Mutating a minibinder against a Campylobacter DUF7674 protein

The target is a DUF7674 domain-containing protein from Campylobacter.

Target sequence: MCLIKTDLGKYEEYIYFFIEKNRAYFSAYQEQIFPFDMEYIPSLLWLLASFAETTIKIFDDLDEKTRNEIFDFVEKGAASEDEYIGTAFCTGFVETIVNIAKEDEYKIVSKYFRNETQEYAAAWMKFGE

Starting binder sequence: GLSLEFVFALIYDIAEEVTEEYPSLRKSYRALASMGSKGYHKIKKSEDKAKDLEKFMNKFAEAVKEVNPEAAEEVKEKLDYLLKKFKQ

Backbone model:
């Protein structure tokens, strides 16, 4: 038994943003809650990592407007003064793209990073290499 | 046994829980989460995931103890349980 839409917890708005953009995000969310025990909703950081992976997978299917909406939202999250929100977007979303995107995928996706997210991505690449 | 992914999803949950107890601890979340991210991506590529996960768990437990000593024993027990379930 899994919790899909009844109560997403204190990070509801961030989760709904992605699952409303494309069916693939909703599927990714469902896959993340089904392997866990009942009532367990993963952290925002973990869910954003899953959404970053999904973004790479479906990027060609997203129109320009949706790509910009997603990366504007990610930029605002990464710049958040809330430690949990900011960390979740940086460590969850941005770092996942840097870690898993193939070279050709990264060239395309990283063009949509903004100031904060681009700085985090560059710093992570230097640190990880 | 538990998947590595499930273990690290819970690691991030633990990091959030131990830093939420007091407002002064919130800024420590980034350090714990970063430790988790580095550990996850390193262990995913490891040849001996159980050995490396155990080493990570010990480091993570010590970091939690420095951040929130009151939570240290409970977190240690949770990590030991997760490691046991991963090895099964």
């Amino acid at each position: 038994m899994c919790l899909i839409k009844t109560d997403l917890g204190k990070y509801e708005e961030y989760i709904y943003f992605f699952i409303e953009k494309n069916r693939a995000y909703f599927s990714a969310y469902q896959e993340q809650i089904f392997p866990f025990d009942m009532e367990y909703i993963p952290s925002l950081l973990w869910l954003l990592a899953s959404f970053a992976e999904t973004t790479i997978k479906i990027f060609d299917d997203l129109d320009e407007k949706t790509r910009n909406e997603i990366f504007d939202f990610v930029e605002k999250g990464a710049a958040s003064e809330d430690e949990y929100i900011g960390t979740a977007f940086c460590t969850g979303f941005v770092e996942t793209i840097v870690n898993i995107a193939k070279e050709d995928e990264y060239k395309i996706v990283s063009k949509y990073f903004r100031n904060e997210t681009q700085e985090y991505a560059a710093a992570w690449m230097k640190f990880g290499e | 046994g538990l998947s590595l992914e499930f273990v690290f999803a819970l690691i991030y949950d633990i990091a959030e829980e131990v830093t939420e107890e007091y407002p002064s601890l919130r800024k420590s979340y980034r350090a714990l989460a970063s430790m988790g991210s580095k550990g996850y991506h390193k262990i995913k590529k490891s040849e001996d995931k159980a050995k490396d996960l155990e080493k990570f768990m010990n480091k993570f437990a010590e970091a939690v103890k420095e951040v929130n000593p009151e939570a240290a024993e409970e977190v240690k027990e949770k990590l030991d349980y997760l490691l046991k379930k991963f090895k099964q």

All structures and outcomes here are computed rather than measured, so real binding may differ.

With E5G and E20P in the binder's first helix, predicted binding is weaker than for the starting design, which remains the baseline. G5 only grazes target W46, where E5 rested, and P20 gives up a salt bridge to target K10 along with hydrogen bonding and packing to target Y84. Both new residues tend to destabilize helices, so either could be responsible.

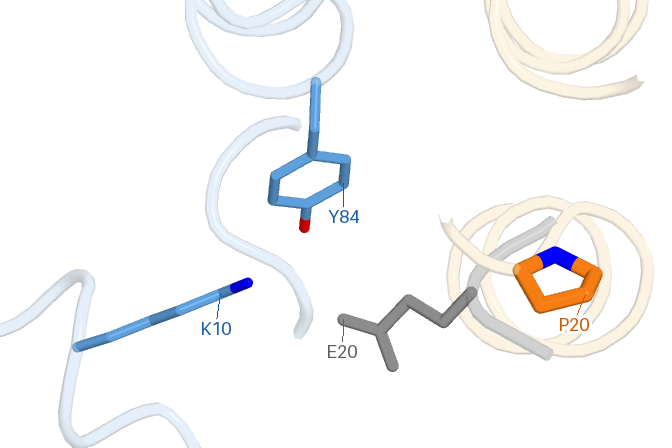
E20P beside target K10 and Y84, with the old side chain gray, the new one orange and target residues blue. Each close-up shows one of several predicted models, with close polar atoms joined by dashes; the discussion ignores those that don't recur across predictions.

I'd call F6M neutral for predicted binding, and it is not kept. Methionine holds on to target F36 and also reaches target P35, suggesting that this loop accepts a flexible hydrophobic chain as readily as a ring.

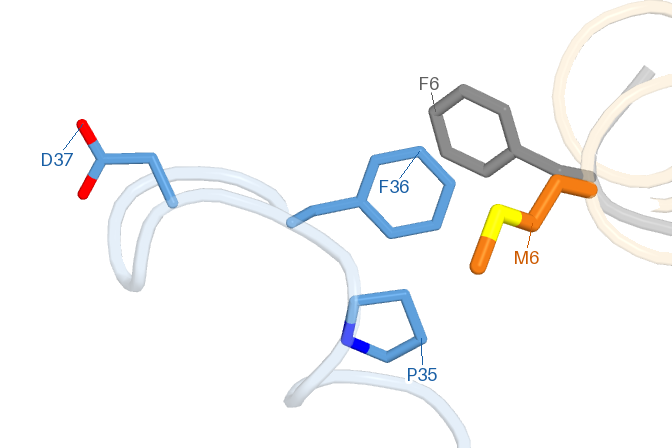
F6M with target P35, F36 and D37.

The variant combining F8Y and Y29L behaves as a severely compromised binder in the prediction, with no reliable placement on the target. Binder F8 only brushed target W46, whereas Y29, in the second helix, lay against target Y84 and T87. Losing that ring seems the likelier cause, though the mutations are not tested separately.

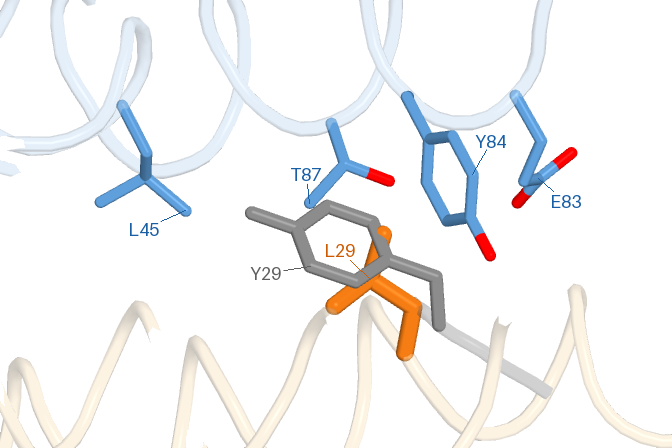
Y29L with target L45, E83, Y84 and T87.

For predicted binding, F6L with A33M is highly detrimental, and the bound arrangement becomes uncertain. Binder A33 sat at the edge of contact with target L45, T87 and T91, where methionine may not fit. Leucine also replaces the ring that met target F36, which could contribute.

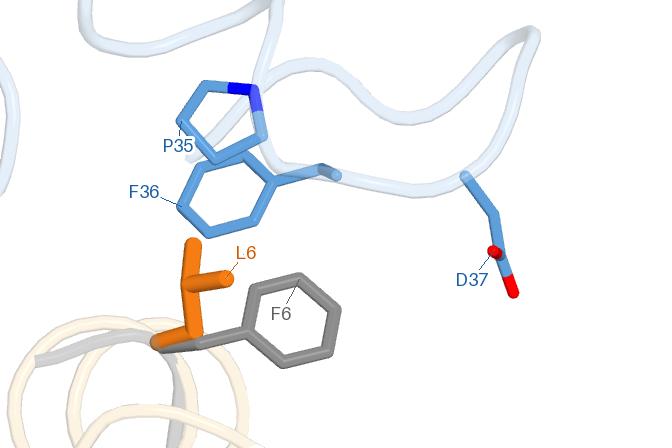
F6L, laid onto the earlier design's pose, with target P35, F36 and D37.

Basically, H41Y pushes predicted binding upward, and this variant becomes the baseline. In the second helix, tyrosine stays against target N99 but drops the hydrogen bond that histidine made to it. The larger ring may cover this surface well enough to outweigh that loss.

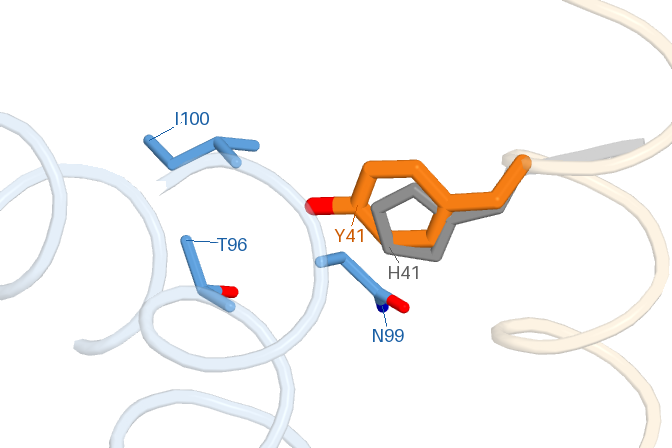
H41Y with target T96, N99 and I100.

What E20P and Y29V produce together is far weaker predicted binding, without a dependable model of the complex. Both original residues touched target Y84, one from each helix. A proline and a short, branched valine plausibly undermine that grip from both sides.

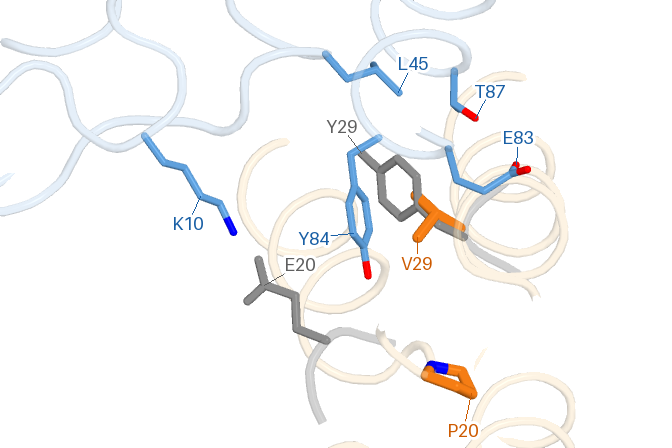
Y29V and E20P, laid onto the earlier design's pose, with target K10, L45, E83, Y84 and T87.

With K27N and Y29E in place, binding is expected to be far weaker than for the baseline, and the binder's position is again unresolved. Binder K27 hardly reached target E83, so suspicion falls on putting a charge where Y29 met target Y84 and T87. Each of these Y29 replacements has a companion mutation, however, so the case is circumstantial.

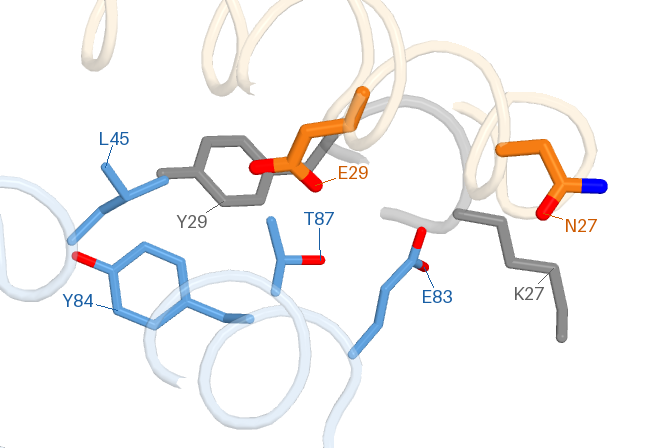
Y29E and K27N with target L45, E83, Y84 and T87.

I'd call E5K with F8E a heavy loser for predicted binding. Both new side chains touch target W46, but farther along the first helix, binder D13, E16 and T19 lose contacts with target S43, Y11 and Y84, respectively. Changing the charges beside the tryptophan may shift how the whole helix sits.

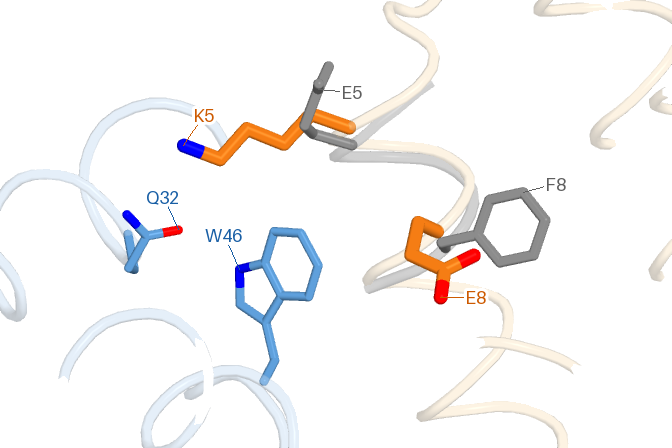
E5K and F8E with target Q32 and W46.

The variant carrying D13V and Y41K is predicted to behave much like the baseline and is set aside. Valine forfeits hydrogen bonds to target Y40 and the backbone of target S43, while binder position 41 trades target N99 for W124. Either those bonds add little net strength, or the two mutations offset each other.

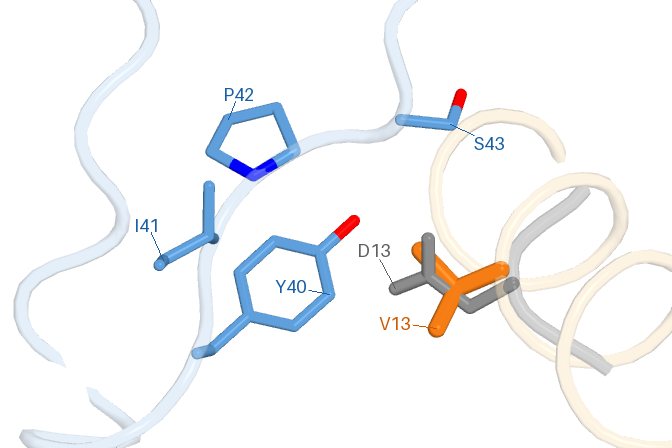
D13V with target Y40, I41, P42 and S43.

For modelled binding, A9W is strongly detrimental. Alanine sat against target W46, and tryptophan additionally reaches target Y40 and P42. Yet binder L10 loses its contact with target Y40, and binder D13 its bond to target S43. The bulky ring probably props the first helix away from the target, showing how a residue can gain contacts at its neighbors' expense.

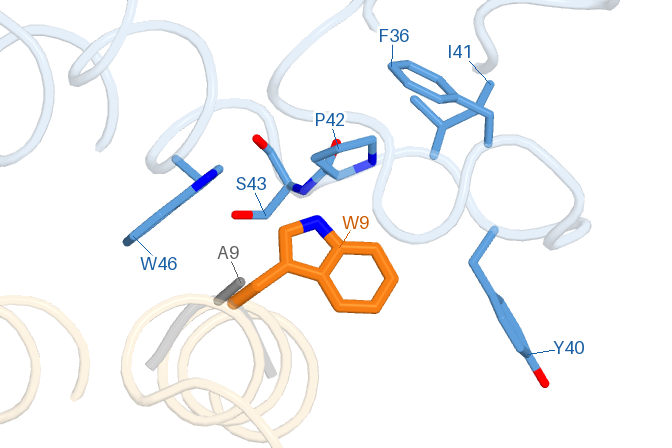
A9W with target F36, Y40, I41, P42, S43 and W46.

Basically, A9V with R30K pushes predicted binding downward. Like tryptophan, valine adds contact with target Y40 and P42 while binder D13 lets go of target S43. In the second helix, lysine still touches target T87 but lacks arginine's hydrogen bond to it and salt bridge to target E83. Crowding, lost polar contacts or both could explain the result.

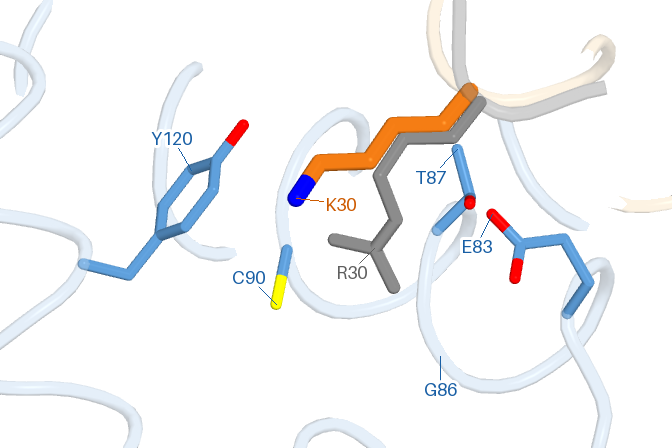
R30K with target E83, G86, T87, C90 and Y120.

What Y12F produces is tighter predicted binding, so it joins H41Y in the baseline. The first-helix ring still lies against target L45 and W46, and binder F8 now settles onto that tryptophan too. Burying a hydroxyl without a partner is costly, so removing it likely suits this hydrophobic patch.

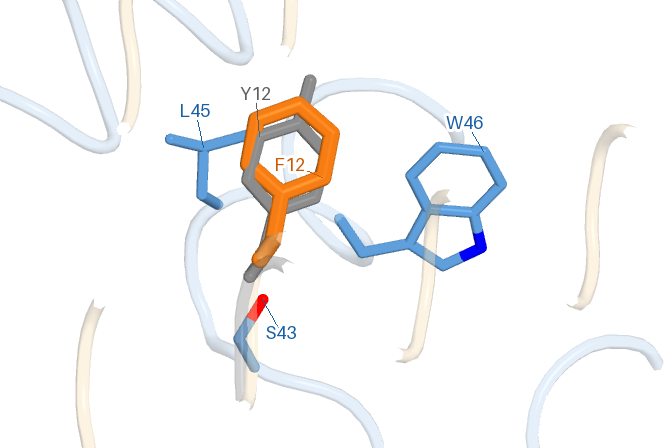
Y12F with target S43, L45 and W46.

With F6M and S37L in place, predicted binding is stronger than for the baseline, and both are carried forward. M6 again spans target P35 and F36. In the second helix, leucine exchanges serine's hydrogen bond to target E95 for packing against target T91 and E95, while binder Y41 gains a hydrogen bond to target E53. Since F6M alone was neutral earlier, S37L probably supplies the gain by filling more space.

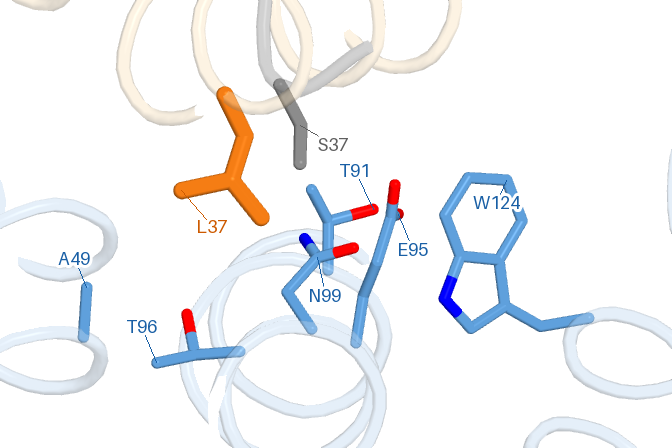
S37L with target A49, T91, E95, T96, N99 and W124.

I'd call A15L with K38R a winner for predicted binding, and both enter the baseline. Binder position 15 makes no lasting target contact before or after, and R38 leans on target W124 as lysine did. Elsewhere, binder R30, S34 and Y41 gain contacts with target C90, E95 and E53, respectively, while some to target L45, D82 and Y84 disappear. The binder may be settling differently, but these contacts do not single out either mutation.

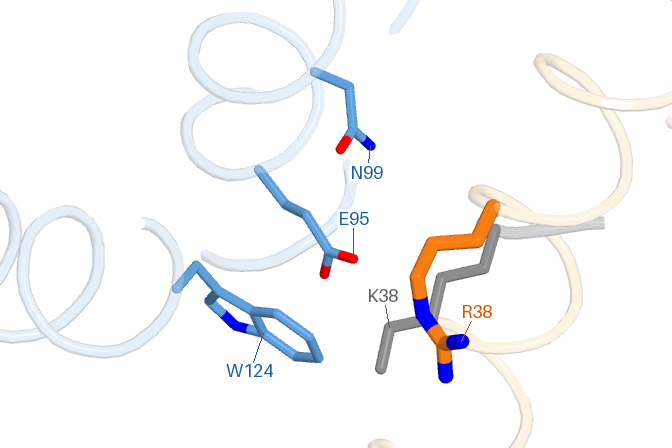
K38R with target E95, N99 and W124.

The variant with R30Q and Y40I behaves as a much poorer binder in the prediction. Glutamine remains against target T87 but loses arginine's hydrogen bond there and its reach to target C90. Isoleucine still touches target W46, yet neighboring binder Y41 stops packing against target E53 and T96. Either smaller side chain might loosen the second helix's fit.

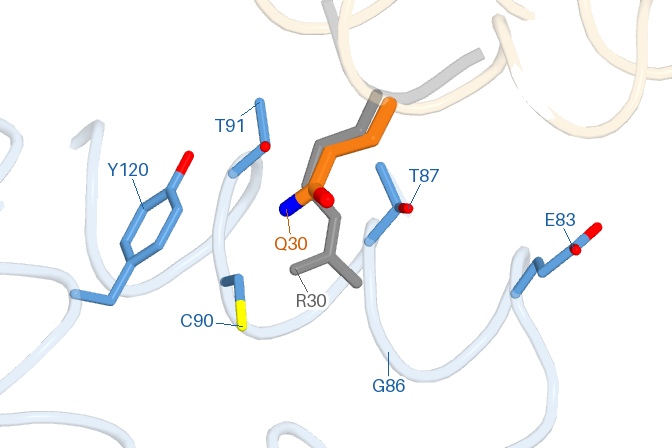
R30Q with target E83, G86, T87, C90, T91 and Y120.

For predicted binding, L37I is neutral, so leucine stays. Isoleucine keeps contact with target T91 and swaps target E95 and T96 for L45. This spot appears to accept either shape of medium-sized hydrophobic side chain.

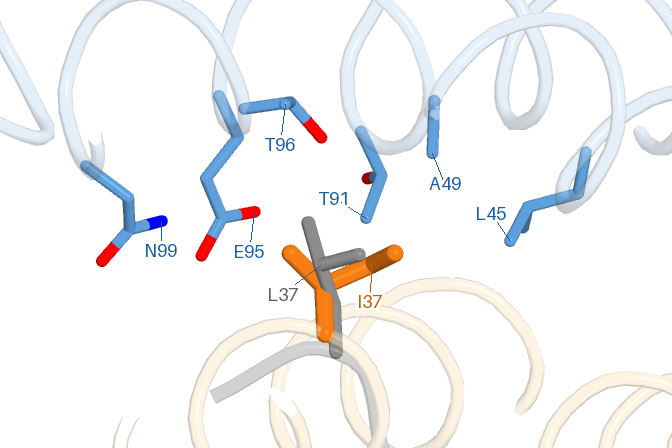
L37I with target L45, A49, T91, E95, T96 and N99.

Basically, F8I with A9Q lowers computed binding. Both positions still meet target W46, but glutamine lacks the contact that alanine now makes with target F36. This fits a preference for a small residue at binder position 9, although losing the F8 ring may also matter.

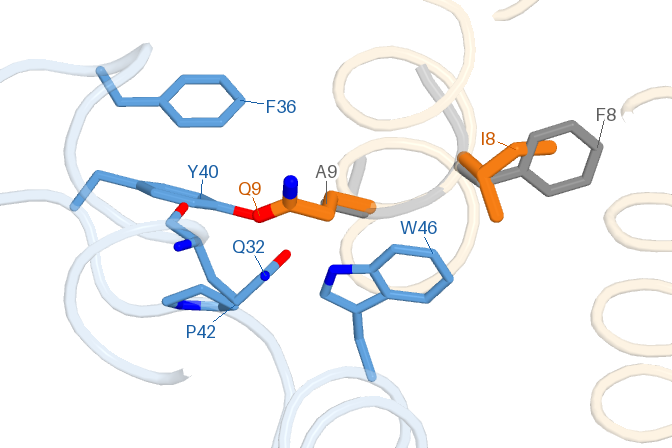
A9Q and F8I with target Q32, F36, Y40, P42 and W46.

What E20K produces is essentially unaltered predicted binding, and the baseline keeps glutamate. Lysine brings a like charge near target K10, whose salt bridges to binder positions 16 and 20 vanish, but packing against target Y84 survives. Those salt bridges seem dispensable, so the earlier E20P variants more likely suffered from proline itself, lost packing or their companion mutations.

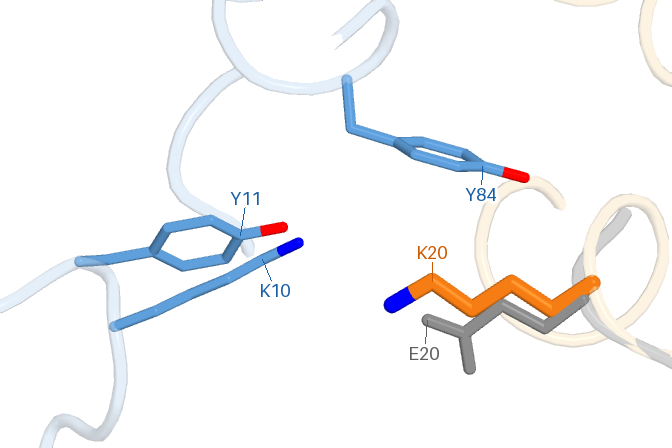
E20K with target K10, Y11 and Y84.

With F12K in place, predicted binding is far weaker than for the baseline, and no trustworthy bound arrangement emerges. Phenylalanine covered target L45 and W46, where lysine would presumably bury a charge against nonpolar surface.

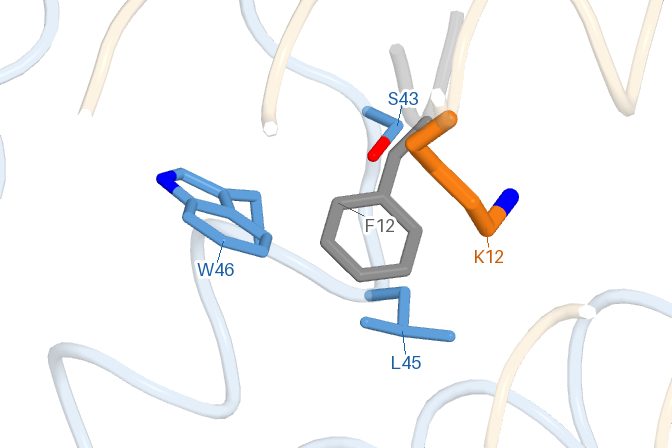
F12K with target S43, L45 and W46.

The best design is therefore the baseline carrying F6M, Y12F, A15L, S37L, K38R and H41Y. It is predicted to bind far better than the starting design, with a confidently modelled interface.

Final binder sequence: GLSLEMVFALIFDILEEVTEEYPSLRKSYRALASMGLRGYYKIKKSEDKAKDLEKFMNKFAEAVKEVNPEAAEEVKEKLDYLLKKFKQ

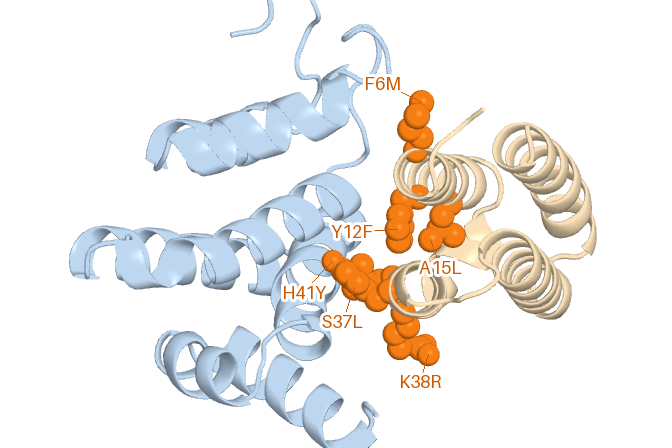
The final complex, with the target pale blue, the binder pale orange and side chains that differ from the start as orange spheres.

Against this target, the predictions favor a close hydrophobic fit across two binder helices. On the first, they favor phenylalanine at 12 against target L45 and W46, with a small alanine at 9 and F8 retained nearby. Position 6 accepts methionine or phenylalanine against target F36. On the second, they favor leucine or isoleucine at 37 near target T91, and tyrosine over histidine at 41, which ends up against target E53, T96 and I100. Paired mutations give less direct support for keeping binder Y29 against target Y84 and T87, along with binder L15, R30, A33, R38 and Y40.

The predictions most clearly disfavor bulk at binder position 9 and lysine at 12, and more tentatively a charge at 8 or helix-breaking residues in the first helix. They are much less sensitive to the salt bridges with target K10.